User: The target is a bacterial methylated-DNA--protein-cysteine methyltransferase: MDKFKTHYDSPIGGITMIADGEALLGLWFDGHTEDADDDNAVWTDDLPIFGLAFRWLDEYFAGRKPKVHVPIRLEGTPFREEIWALLREVPYGETVSYGELAHRLESKHADGRKVSARAVGGAVHHNPVGIIVPCHRVIGADGSLTGYAGGLDVKARLLRLEGVLEKPD

The starting minibinder is: DPDARLRKVAAELMRQNFEDATEEERKRLLSLLKKASPKTRDRVIFLLGASNDPKARQVLRDFAASQ

Predicted complex (target, then binder):
Amino acid sequence: MDKFKTHYDSPIGGITMIADGEALLGLWFDGHTEDADDDNAVWTDDLPIFGLAFRWLDEYFAGRKPKVHVPIRLEGTPFREEIWALLREVPYGETVSYGELAHRLESKHADGRKVSARAVGGAVHHNPVGIIVPCHRVIGADGSLTGYAGGLDVKARLLRLEGVLEKPD
Amino acid sequence: DPDARLRKVAAELMRQNFEDATEEERKRLLSLLKKASPKTRDRVIFLLGASNDPKARQVLRDFAASQ
Repeated sequence: MDKFKTHYDSPIGGITMIADGEALLGLWFDGHTEDADDDNAVWTDDLPIFGLAFRWLDEYFAGRKPKVHVPIRLEGTPFREEIWALLREVPYGETVSYGELAHRLESKHADGRKVSARAVGGAVHHNPVGIIVPCHRVIGADGSLTGYAGGLDVKARLLRLEGVLEKPD
Repeated sequence: DPDARLRKVAAELMRQNFEDATEEERKRLLSLLKKASPKTRDRVIFLLGASNDPKARQVLRDFAASQ
């Protein structure tokens, strides 16, 4: 499978993206995960899926909810894929708790199987397509930011951009 | 290379708002869609349809009408 990668300079840090010819596979802030280190992916900006992704990021970092749709392909365990699908439902400028995500997943299971907030946190942390799949919108029930794969500073800045947090003085 | 040219032009237009694209730019994209290999063409067509952009859908309609 042919994979391609590109780089985007955001106001809050460099971003590496990986795609095939039809969908975005990964989006990570530089220096925070080895998942961005795919030596088999070919560097190019001249890929139409990256054009869509750049437009989405341009709109987002301008402080707007992006209106363009970027096809993504999320591959993981069934549990991770279910959590990532729920993450995509969390609206711009809103947050949910880890416990609430666990509850939403439990409500989809006919057998009443419990879902731990800790397991949800693991799945949220392993989200391969940051920002577009909005793992930064998941916070502690007490409002604490807790963890984020790109670092807590980045998470706070994303939430400030979306109007969830006030700018610090 | 018509495939490379299509990929480049499509990437540029997809990054900009298609509503701001000139008529000449849309006509160039349509021409390149006709010249490119089926594989490259089909990928661009898919992304135009997936983008949720009314002007991108117009390019798809124009291409279909030209078949």

Where do they meet?

Expert: The structures and outcomes here are all computed predictions, with no laboratory measurement behind them. The site centers on a target helix bearing P48, I49, G51, L52, F54, R55 and D58, flanked by loops carrying E22, D46, H69 and P71. The binder covers it mainly with helices 1 and 3.

User: What does F46W do in the binder's helix 3?

Expert: Predicted binding is essentially unchanged. Tryptophan lies against target E22 and P71, as phenylalanine does. Binder R43 gains a salt bridge to E22, while binder A50 loses contact with P71. The baseline, the best design so far, keeps phenylalanine.

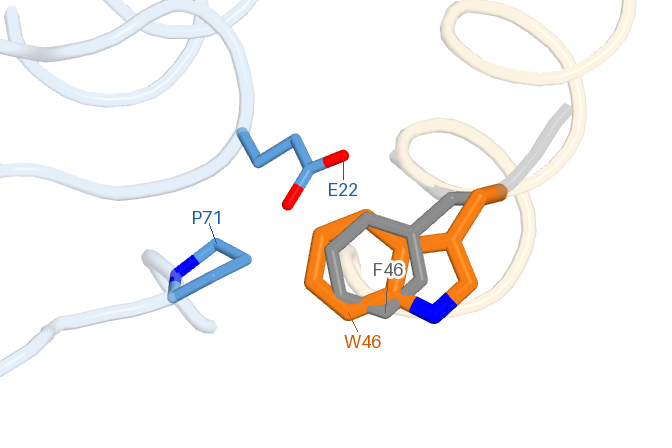
F46W beside target E22 and P71, with the old side chain gray, the new one orange and target residues blue. These views use one predicted model apiece and draw its polar contacts as dashes; only those that persist from model to model count as bonds in the text.

User: And A11R, in helix 1?

Expert: It is expected to hurt. Alanine rests on target D46 and L47. Arginine adds contact with P48, a hydrogen bond to the D45 backbone and a salt bridge with D46. Those gains don't explain the decline, though a long side chain may fit awkwardly here.

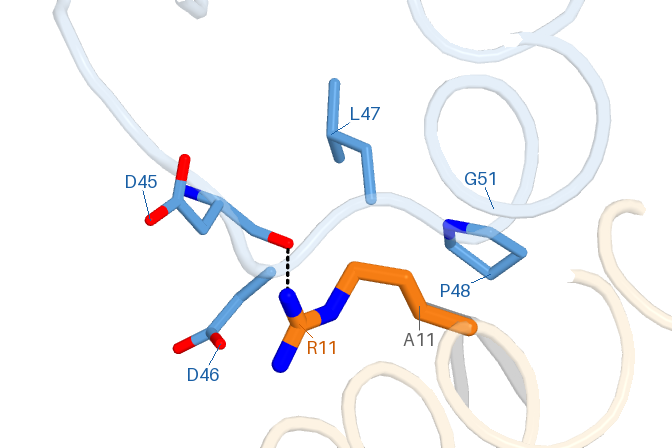
A11R with target D45, D46, L47, P48 and G51.

User: How does K8P fare?

Expert: This mutant is a poorer predicted binder. Proline still touches target D46, but removes a positive charge beside that acid and tends to disrupt helices. Either could be the cost.

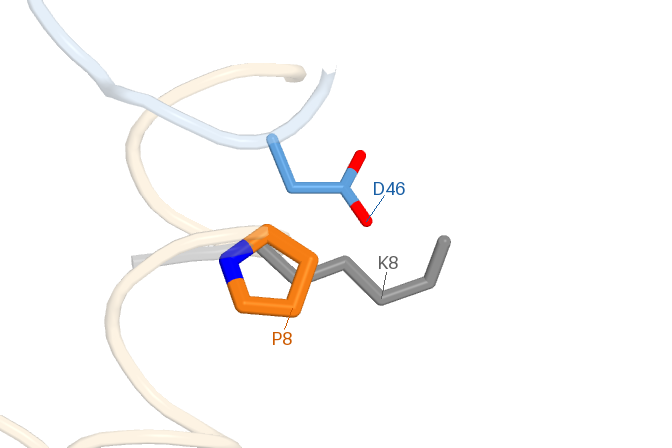
K8P next to target D46.

User: What about F46Y?

Expert: That substitution is expected to help, and it enters the baseline. Tyrosine keeps the contacts with target E22 and P71, and binder R43 forms a salt bridge with E22. The bridge also appears with tryptophan, without benefit, so it is an incomplete explanation. The hydroxyl may suit this partly polar patch.

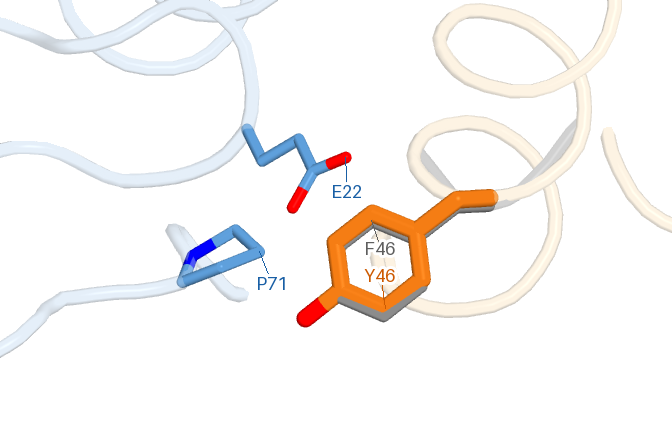
F46Y with target E22 and P71.

User: What happens with R15W?

Expert: By the model, it is far less likely to bind. In helix 1, arginine lies across target G51 and F54 and forms a salt bridge with D58. Tryptophan cannot make that bridge, and the mutant has no reliable predicted placement.

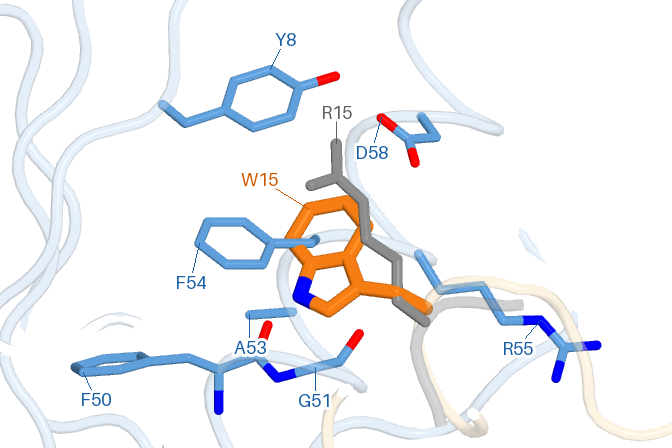
R15W overlaid on the baseline pose, near target G51, F54, R55 and D58.

User: And A11Y?

Expert: It is a much poorer predicted binder. The ring reaches beyond target D46 and L47 to D45, F50 and G51, but binder K8 loses touch with D46. As with arginine, extra bulk may disturb how helix 1 sits.

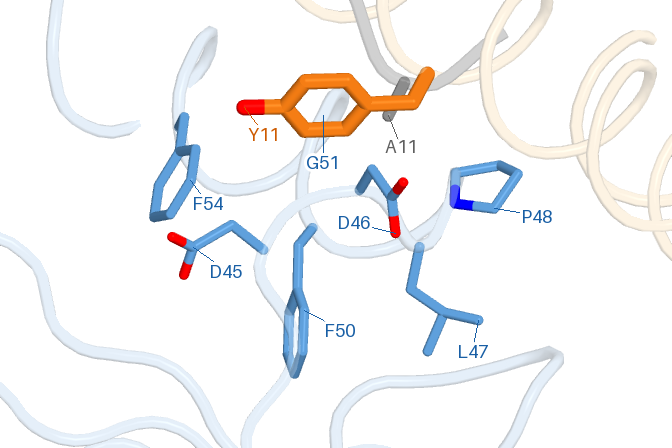
A11Y among target D45, D46, L47, F50 and G51.

User: What does R15F give?

Expert: It is expected to hurt badly, and the model cannot settle on a binding position. Phenylalanine also gives up the charge that pairs with target D58, suggesting that a hydrophobic ring is no substitute.

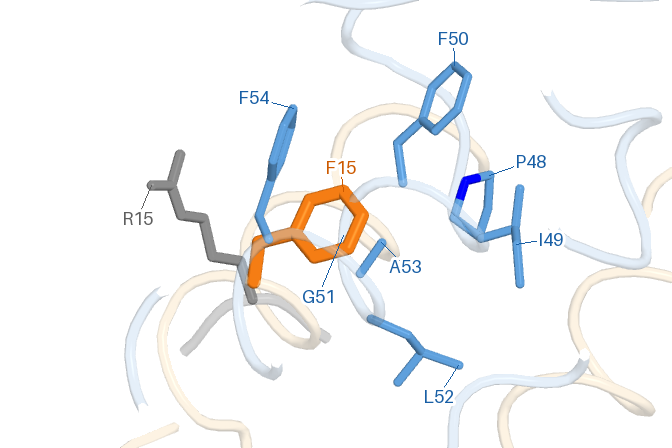
R15F superimposed on the baseline pose, near target F50, G51 and F54.

User: How about N52E, in the loop after helix 3?

Expert: It makes little predicted difference. Asparagine only grazes target K67 and H69. Glutamate leans on H69 but forms no salt bridge with K67, so its charge seems to add little. Asparagine stays.

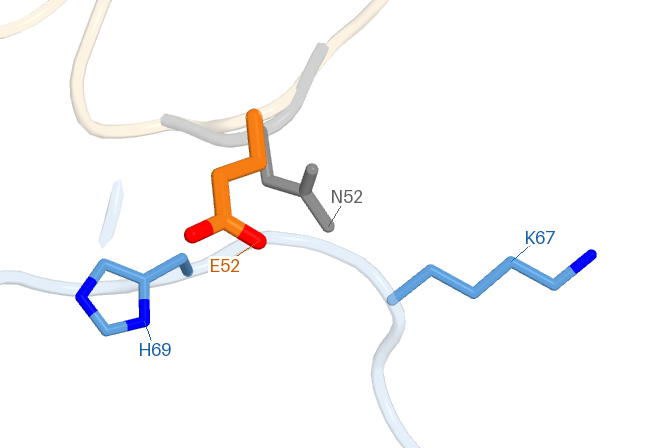
N52E beside target K67 and H69.

User: And Y46M?

Expert: The mutant is about as likely to bind as the baseline, by the model. Methionine keeps contact with target E22 but not P71, so a ring appears dispensable. With no clear gain, tyrosine remains.

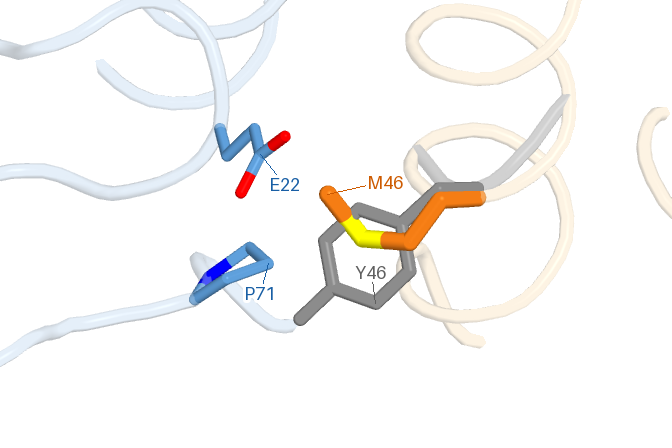
Y46M with target E22 and P71.

User: What does N17G do, in the loop after helix 1?

Expert: It gives a far better predicted binder and joins F46Y in the baseline. Asparagine lies against target R55 and hydrogen-bonds to it, whereas glycine hardly reaches it. Losing contacts doesn't explain the gain. Glycine allows backbone angles that other residues disfavor, so it may relieve strain in the loop.

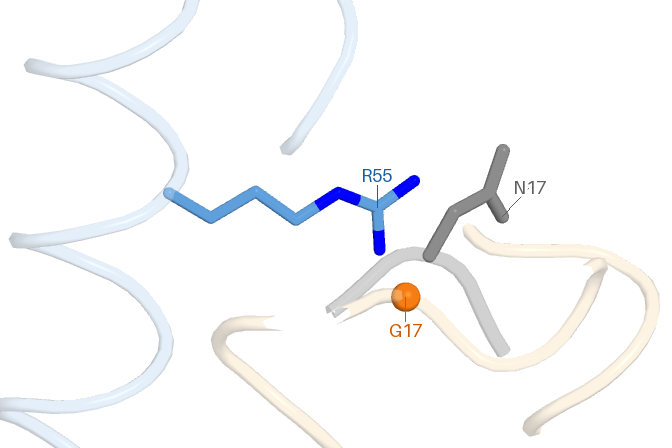
N17G next to target R55.

User: How does Y46R compare?

Expert: It is far less likely to bind, by the model. Arginine forms a salt bridge with target E22 but gives up tyrosine's packing against E22 and P71, although binder A50 now touches P71. Since methionine manages without P71, the likelier problem is a charged group where a largely nonpolar one fits.

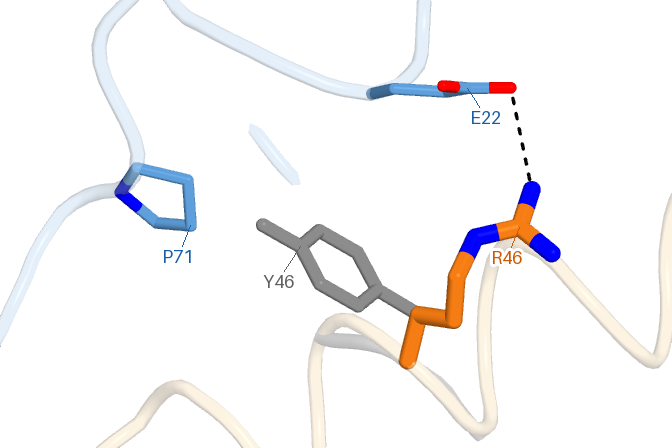
Y46R beside target E22 and P71.

User: What about L47P, in helix 3?

Expert: This substitution is expected to hurt. Leucine nestles among target P48, I49, L52 and P71, while proline reaches only I49 and E22. Contacts shift elsewhere too: binder R7 leaves P48, R43 loses its bridge to E22, and binder K39 pairs with target D2. Proline probably both underfills the hydrophobic patch and distorts the helix.

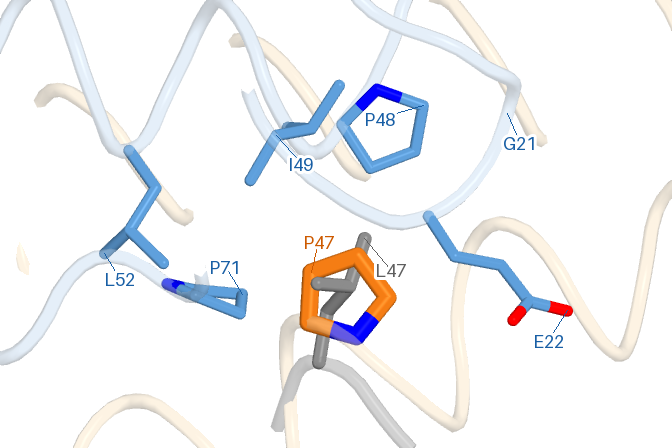
L47P among target E22, P48, I49, L52 and P71.

User: And R15W, now with G17 in the binder?

Expert: Again it is a much poorer predicted binder, with no dependable placement. The altered loop apparently cannot make up for losing arginine's contacts with target G51, F54 and D58.

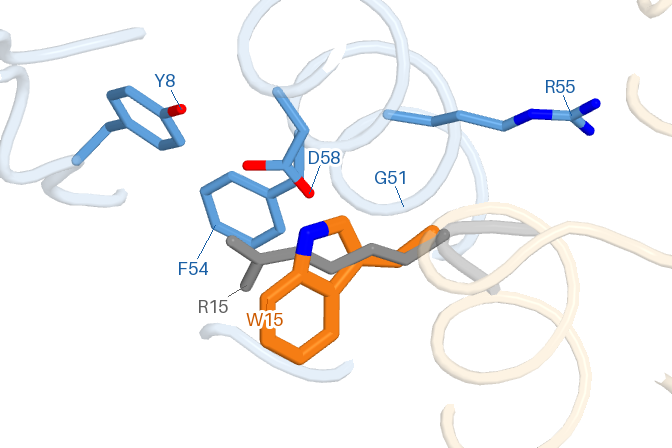
R15W laid onto the baseline pose, near target G51, F54, R55 and D58.

User: What happens with A11H?

Expert: Histidine is expected to hurt greatly. Alanine's contacts with target D46 and L47 vanish, and no consistent ones replace them. This fits the idea that the position has little room.

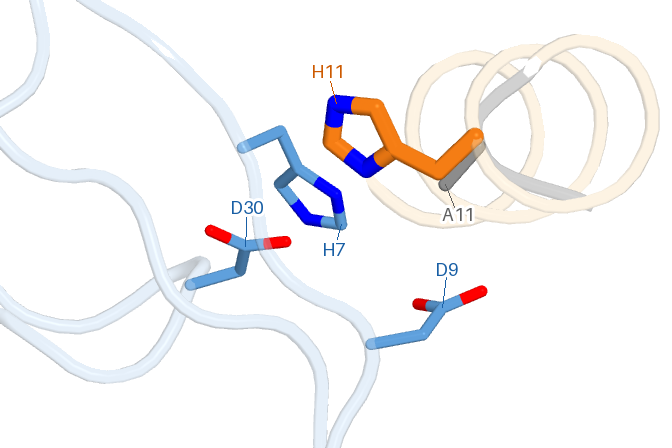
A11H with the earlier binder laid onto the mutant's pose, showing target H7, D9 and D30.

User: And A50D, in helix 3?

Expert: By the model, binding becomes much less likely. Alanine only brushes target H69 and P71. Aspartate hydrogen-bonds to H69, but binder S51 loses its backbone hydrogen bond with H69 and its contact with target L52. Binder N52 also loses a hydrogen bond to the target's K67 backbone. The new bond seems to come at the expense of a more useful network.

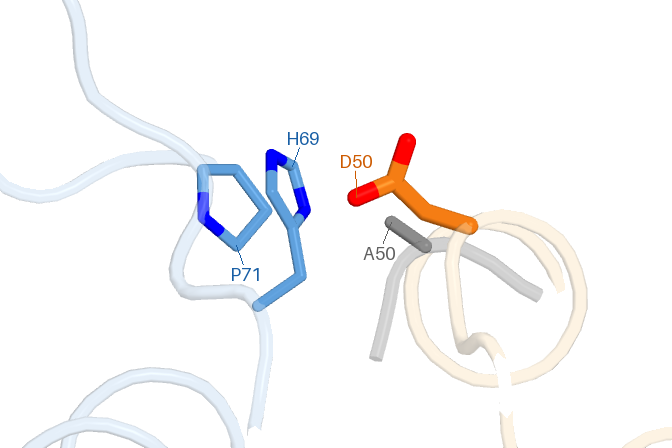
A50D beside target H69 and P71.

User: What does K8E do?

Expert: It makes a far poorer predicted binder. Glutamate still touches target D46, but now two negative charges sit together, and they probably repel.

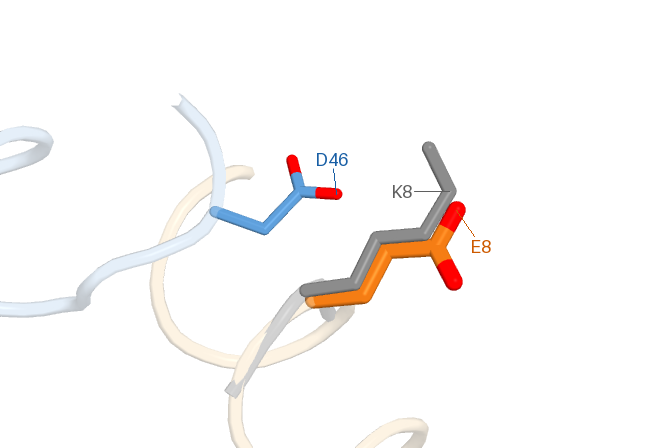
K8E next to target D46.

User: How about R15V?

Expert: It is expected to hurt severely, and the binder's placement becomes uncertain. Valine is small, so bulk alone cannot account for the results here. Every replacement lacks arginine's long reach and positive charge toward target D58.

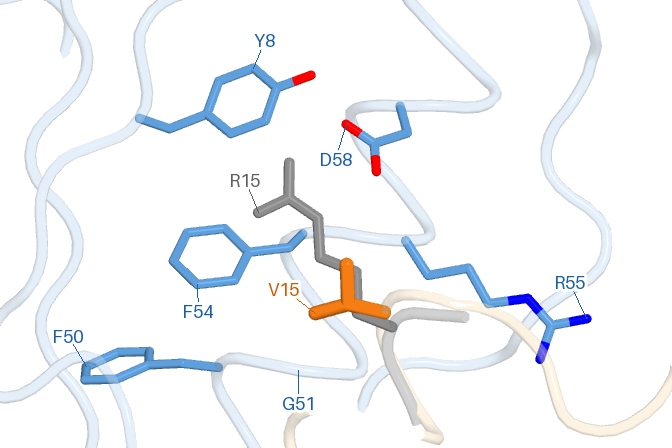
R15V overlaid on the baseline pose, near target G51, F54 and D58.

User: And K8Y?

Expert: This mutant is much less likely to bind, by the model. Tyrosine keeps contact with target D46, and binder A50 gains one with P71, so the contacts don't explain the drop. Proline, glutamate and tyrosine all remove a positive charge, which suggests that it matters even without a salt bridge.

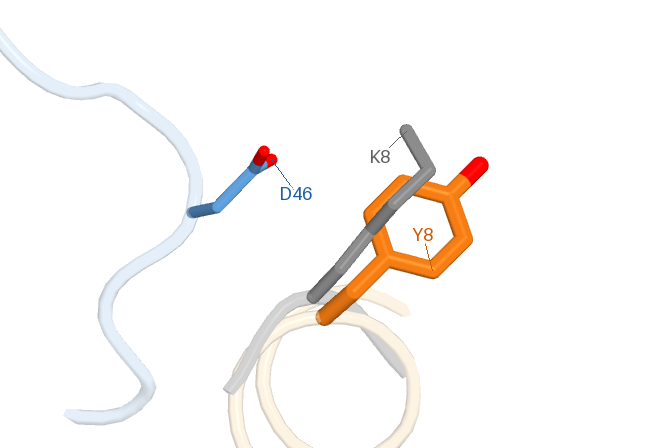
K8Y beside target D46.

User: Which design comes out best overall?

Expert: The one carrying F46Y and N17G, a far better predicted binder than the start, with a confidently modelled interface: DPDARLRKVAAELMRQGFEDATEEERKRLLSLLKKASPKTRDRVIYLLGASNDPKARQVLRDFAASQ

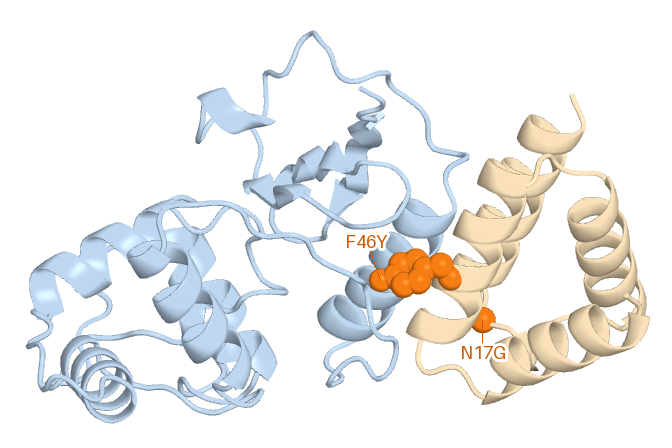
The final complex, with the target pale blue, the binder pale orange and the side chains that differ from the start as orange spheres.

User: What does this target want from a binder?

Expert: The predictions favor a hydrophobic center edged with complementary charges. Binder L47 and M14 cover the patch around target P48 and L52. In helix 1, the model prefers arginine at 15 to pair with target D58, lysine at 8 beside target D46, and a small alanine at 11. Glycine is favored over asparagine at loop position 17.

In helix 3, position 46 suits an uncharged, largely nonpolar side chain, with tyrosine preferred and methionine comparable. Alanine at 50 preserves the backbone contacts that binder S51 and N52 make with target H69 and K67. Binder R43 and D53 pair with target E22 and R55, though neither is varied here.

The predictions argue against bulk at 11, hydrophobic replacements at 15, acids at 8 or 50, arginine at 46 and proline in the contacting helices. An added hydrogen bond or salt bridge is no guarantee of better predicted binding, especially when it displaces contacts already in place.